The target is a cyclic nucleotide-binding protein from Pseudomonadota.

Target sequence: MSERFDFTKMFRGDEEVRALKAGDVLFREGDPGDLMYVVKSGDMEIMVRNHVLEQAGPGCIVGELALVDNSPRSATVTAVTDCEVIPIDRRGFTFMIQNTPFFALHVMGVLADRLRGMNVRPLAD

Starting minibinder sequence: SEEEKEEKKKKIKALELGLEVLKLLPEGIRKAVEKVFKRILKKPGLTKEEIREYFEKEAENIEDPEERKKYLKFVKFDKFIEFIYVLYQLYQ

Folding the sequences together gives this model.
Amino acid sequence: MSERFDFTKMFRGDEEVRALKAGDVLFREGDPGDLMYVVKSGDMEIMVRNHVLEQAGPGCIVGELALVDNSPRSATVTAVTDCEVIPIDRRGFTFMIQNTPFFALHVMGVLADRLRGMNVRPLAD
Amino acid sequence: SEEEKEEKKKKIKALELGLEVLKLLPEGIRKAVEKVFKRILKKPGLTKEEIREYFEKEAENIEDPEERKKYLKFVKFDKFIEFIYVLYQLYQ
């Protein structure tokens, strides 16, 4: 059994939910952002500069990196189907890191990948 | 040069960001992780495996068996060690 952590398990079902219709854009690459989102239902698509396509379904997280470093959104996230998402502010983000080891590891992995991209440079010719 | 100054500035920001993530770690793990991280930053030329050994050995200083077990489980994750090693390389 493949274990992709389902972050909806951190909620009891009474949390604030934001509904999106198929085709709605949750946020765009370059936007400012101060929320991340857990996908409660539906499927979303993650796009970066015309190439990288990834899907985010129920239990997945999108938008978390903007909370780590206050950077603009690094991707465009669009609803493929009708979706419900749970918006999480900085307080909730901190709570998840402190109480969910898999979320902390997820953030570390994403950040490490980003930092490796900053370290890639051409050798001096 | 201006390019070297910009690169150094980016590295300092990246290190500060990584340190902020470490500060958010679960309380039972955070003190030990920060302690070891500060220690390895003072030691040039460490390999990823040597860094892993530093983190694993710190478990010996954790008296509560449940906290020790939780700490060891966390620092043994490859994602954790990879993150630490990237920060270490930036500092060097």

All structures and effects here come from a model that predicts the complex and rates its interface, not from measurements.

## E7R and P26I

The binder's E7, in helix 1, grazes target M118, and its loop residue P26 rests against target Q98. What happens with E7R and P26I together?

This mutant is predicted to bind worse, so the starting design remains the baseline. The model cannot place it on the target with confidence. Either the charge reversal or the loss of a loop-stiffening proline could be responsible.

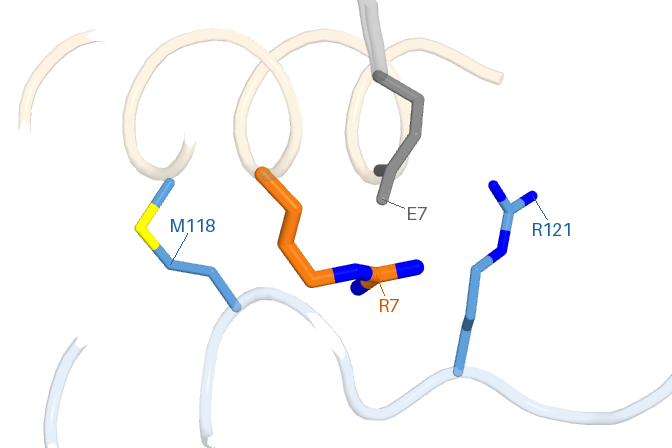
E7R laid onto the earlier pose near target M118 and R121, with the old side chain gray, the new one orange and target residues blue. Here and below, any dashes link polar atoms that lie close in one sampled model; the text counts only contacts that most of the models share.

## S1H and L15I

Neither S1, at the binder's tip, nor L15, in helix 1, keeps a steady hold on the target. Can S1H and L15I make a difference?

They can: the mutant is predicted to bind better, and both edits enter the baseline. H1 stays free, while I15 just reaches target L115. So faint a contact does little to explain the gain.

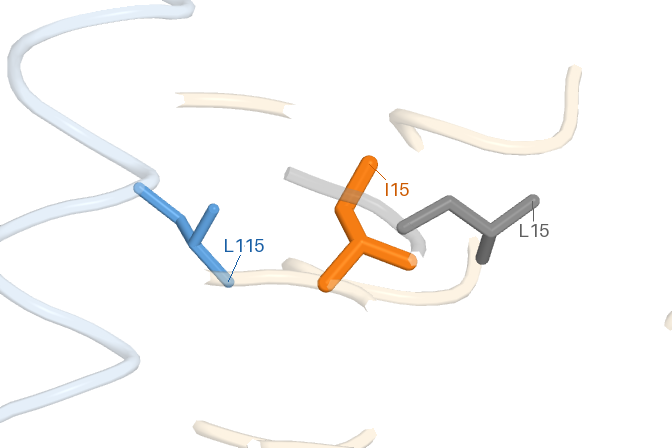
L15I beside target L115.

## E82D

In helix 5, the binder's E82 forms a salt bridge with target R116. What does E82D do by keeping the charge on a shorter side chain?

Predicted binding is about the same, and the baseline keeps E82. D82 only brushes target A112 and R116. Aspartate seems too short to hold the bridge, which in turn appears to contribute little.

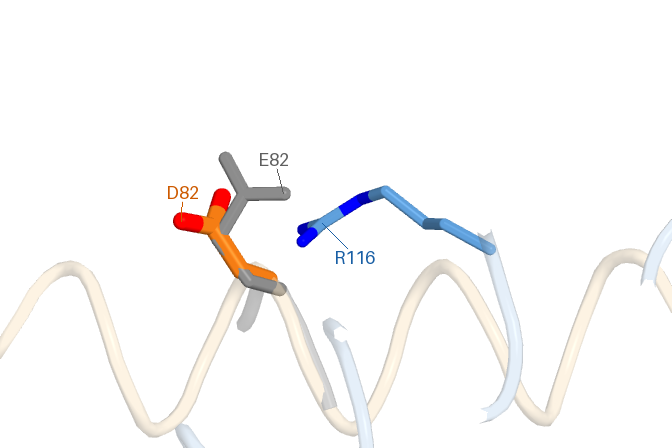
E82D beside target R116.

## E7D, K11R, L25Y and F80L

The binder's E7 skims target M118 and its K11 leans on that residue, while its L25 and F80 both press against target M108. How do E7D, K11R, L25Y and F80L fare?

The combination is predicted to bind far worse and is dropped. No reliable pose emerges. Since E7D and K11R preserve charge, suspicion falls on reshaping both neighbors of target M108, though no edit is isolated.

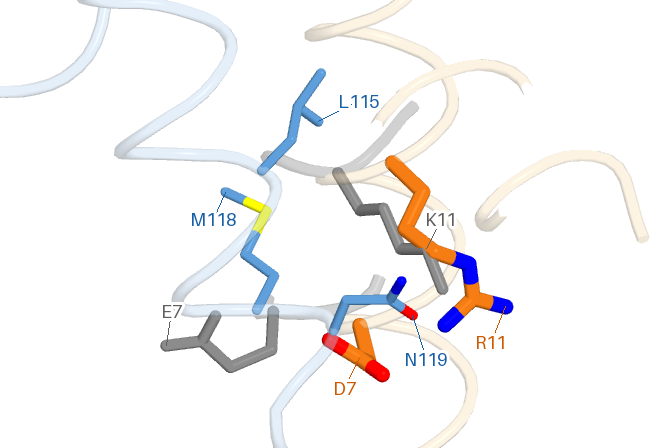
K11R and E7D laid onto the earlier pose, with target L115, M118 and N119.

## L17F, G18I, F77G and L87F

Binder L17 sits on target V68, and the binder's loop residue F77 on target F102 and L105. Binder G18 and L87 lightly touch target L111 and L115, respectively. What follows from L17F, G18I, F77G and L87F?

Predicted binding is far worse, leaving the baseline as it was. The model finds no convincing placement. Added bulk at positions 17, 18 and 87 may crowd the interface, while glycine at 77 removes an aromatic contact and may loosen the loop.

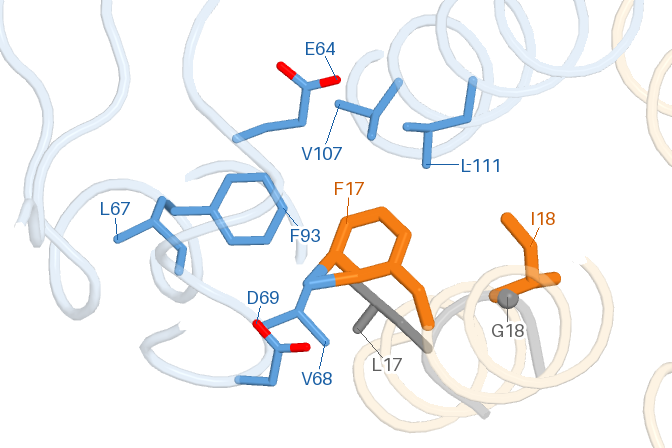
L17F and G18I among target residues including V68, F93 and L111.

## L17I, F74W, Q89Y and L90S

Binder L17 meets target V68, and F74, in binder helix 4, meets target L105 and M108. In helix 5, Q89 has no regular partner and L90 lies against target L115. Do L17I, F74W, Q89Y and L90S shift the balance?

The mutant is predicted to bind about as well as the baseline and is not kept. I17 contacts target V68, D69 and L111, and W74 contacts target P101 and L105. Target N119 gains packing from binder Y89 and hydrogen bonds from S90 and K11, but binder F77 loses target F102. Gains and losses may cancel.

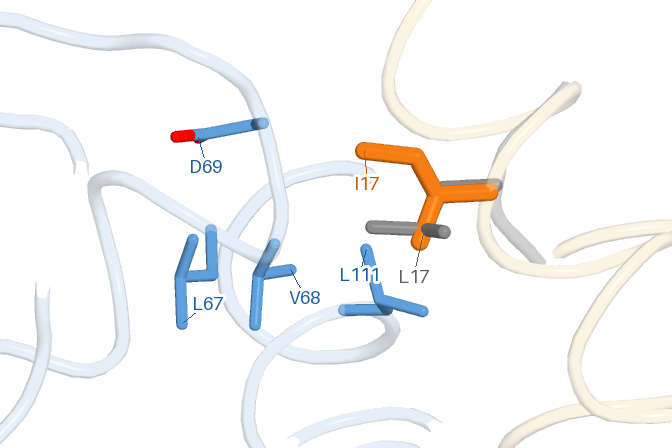
L17I with target L67, V68, D69 and L111.

## L90A

What if L90A alone trims the binder leucine that lies against target L115?

Predicted binding hardly moves, and the baseline retains L90. A90 gives up that contact and only grazes target N119. With serine also tolerated in the previous mutant, this end of helix 5 seems not to need a large side chain.

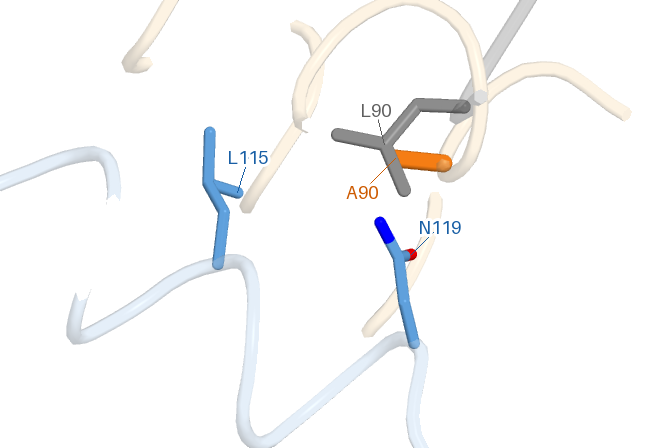
L90A near target L115 and N119.

## K10L, A14L, P26K and K73M

On binder helix 1, K10 touches target M118 and A14 touches target L115. Binder P26 and K73 have no lasting contacts in this baseline. What comes of K10L, A14L, P26K and K73M?

This mutant is predicted to bind far better, and all four edits are carried forward. L10 and L14 both reach target L65 and M118, with L14 also covering L115. Nearby, binder K13 gains a salt bridge to target D69 and a hydrogen bond to S71. K26 only skims target Q98, and M73 stays free. The leucines plausibly fill out a hydrophobic patch, but the credit belongs to the set.

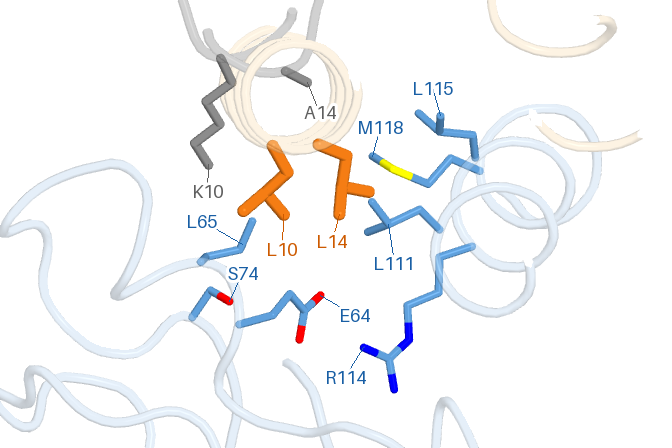
A14L and K10L with target residues including L65, L115 and M118.

## F74M

The ring of binder F74 now spans target P101, A104, L105 and M108. How does F74M, with a flexible but still hydrophobic side chain, compare?

It is predicted to bind worse, so F74 stays. Of those partners, M74 keeps only L105. This single edit suggests that the site favors a broad, flat ring, which fits the earlier tolerance of tryptophan.

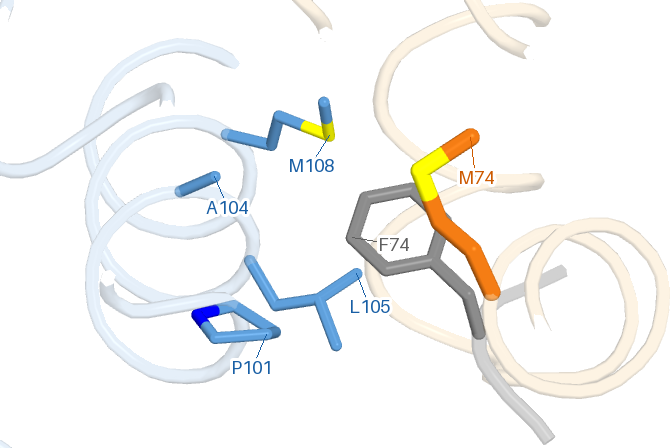
F74M facing target P101, A104, L105 and M108.

## E7L, L14W, L17Y and L22V

Along binder helix 1, E7 touches target L123, L14 covers target L65, L115 and M118, L17 meets target E64, V68, F93 and L111, and L22 grazes target M108. Where do E7L, L14W, L17Y and L22V lead?

The result is predicted to bind worse and is set aside. L7 moves to target L53, Y17 adds target V107, and V22 changes little. W14 trades target L65 and L115 for L111 and R114, and binder K13 loses its bridge to target D69. The larger aromatics may disturb how helix 1 sits.

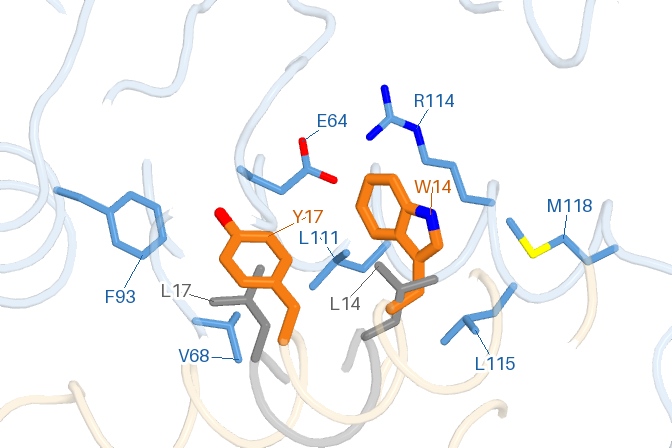
L17Y and L14W with target residues including V68, F93, L111 and R114.

## L14E, E20I, V21I and F74I

Binder L14 and F74 occupy their hydrophobic patches, around target L115 and L105 respectively. Binder E20 forms a salt bridge with target R90, and binder V21 nestles against target F93 and M108. What is the effect of L14E, E20I, V21I and F74I?

The mutant is predicted to bind far worse, and the baseline stands. Its pose is too uncertain to read. A charge at 14 and a missing ring at 74 are plausible causes, though the other edits may contribute.

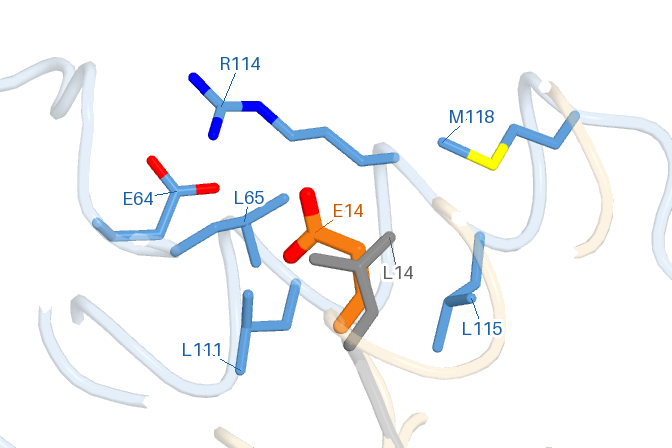
L14E among target residues including L65, L115 and M118.

## L25M and K79L

The binder's loop residue L25 rests on target M108, while K79, in helix 5, lies along target L105 and G109. How does the design respond to L25M and K79L?

Predicted binding gets worse, and neither edit is kept. M25 merely brushes target I97 and M108, and L79 holds target L105 but loses G109. Looser packing at either site could account for the decline.

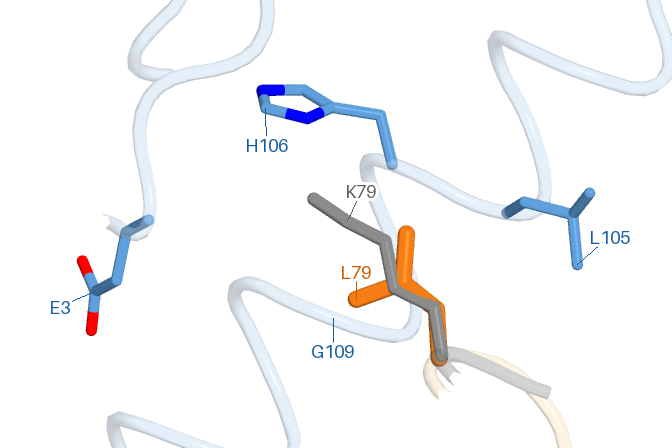
K79L with target E3, L105, H106 and G109.

## G18A

Binder G18 sits within helix 1, in faint contact with target L111. Does the methyl group added by G18A matter?

Yes, the mutant is predicted to bind better and becomes the baseline. A18 still only grazes target L111, so contacts do not explain the gain. Alanine favors helices more than glycine does and may steady helix 1, without the bulk of the isoleucine tried earlier.

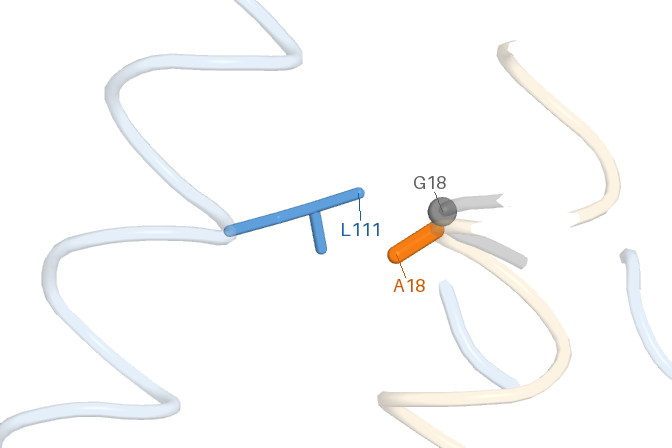
G18A beside target L111.

## E7K and E82D

Binder E7 now makes a salt bridge with target R121, as binder E82 does with target R116. What happens when E7K and E82D alter both?

Predicted binding is essentially unchanged, and the baseline keeps its glutamates. K7 settles against target M118, and D82 again skims target A112 and R116. Both bridges appear dispensable, although the lysine's packing may offset some loss.

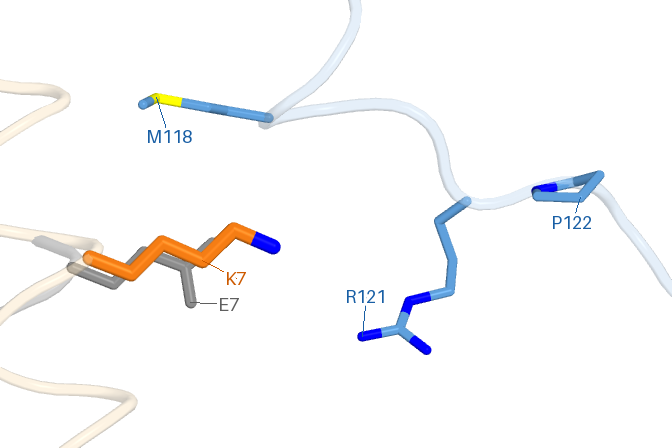
E7K near target M118, R121 and P122.

## L10K and L14E

Binder L10 lightly touches target L65, S74 and M118, while binder L14 is seated on target L65, L115 and M118. How do L10K and L14E play out?

The pair is predicted to bind far worse, so both leucines remain. K10 lands near the like charge of target R49. E14 forms a salt bridge with target R114 and keeps M118, but loses L65 and L115. Lysine at 10 was workable in earlier baselines, whereas both mutants containing L14E suffer badly, making glutamate the likelier culprit.

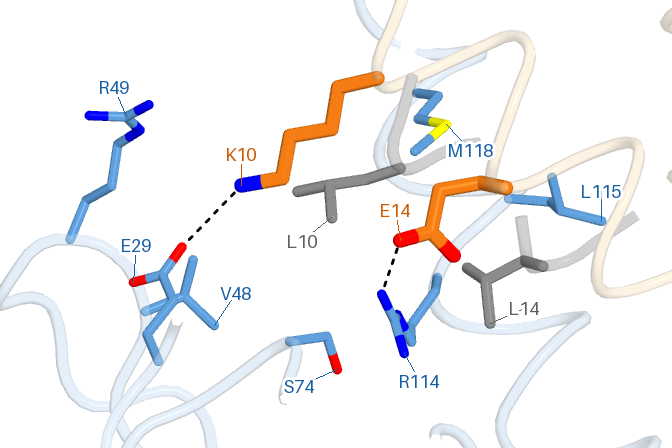
L14E and L10K with target residues including R49, R114, L115 and M118.

## K11L and E20L

Binder K11 leans on target M118, and binder E20 has no consistent partner in this baseline. What do K11L and E20L bring to helix 1?

The mutant is predicted to bind about equally well and is not adopted. L11 keeps the contact with target M118, and L20 just reaches target L67 and R90. These positions probably lie at the rim, where leucine buries little extra surface.

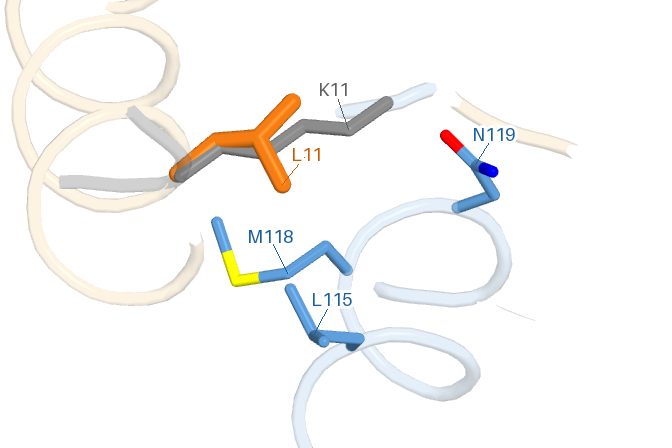
K11L with target L115, M118 and N119.

## What the target wants

The best design carries S1H, K10L, A14L, L15I, G18A, P26K and K73M. It has a confidently modelled interface and is predicted to bind far better than the start.

Final sequence: HEEEKEEKKLKIKLIELALEVLKLLKEGIRKAVEKVFKRILKKPGLTKEEIREYFEKEAENIEDPEERKKYLMFVKFDKFIEFIYVLYQLYQ

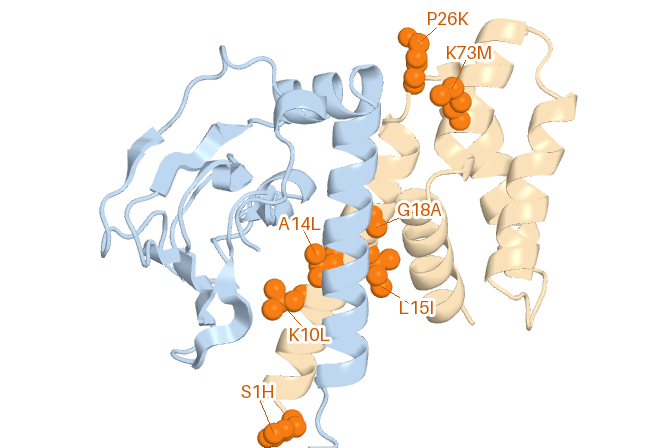
The final complex, with the target pale blue, the binder pale orange and side chains that differ from the start as orange spheres.

The predictions favor a closely fitted hydrophobic face. On binder helix 1, that means leucine at 14 against target L65, L115 and M118, a medium aliphatic side chain at 17 against target V68 and L111, and alanine at 18. Binder V21 and L24 extend this face across target F93 and I97.

At binder position 74, the predictions favor an aromatic ring over target P101, A104, L105 and M108. Binder L25, F77, K79, F80 and F83 complete the packing around target L105 and M108, and binder V86 meets target L115, though none of these is tested alone.

Binder K13 supplies polar contacts to target D69 and S71, while positions 7, 11, 20, 82 and 90 each tolerate some change. The clearest things to avoid are a negative charge at 14, even one that gains a salt bridge, and loss of the ring at 74. Large aromatics at 14 or 17, bulk at 18 and replacements for L25 also accompany worse predicted binding, but that evidence comes only from combined edits.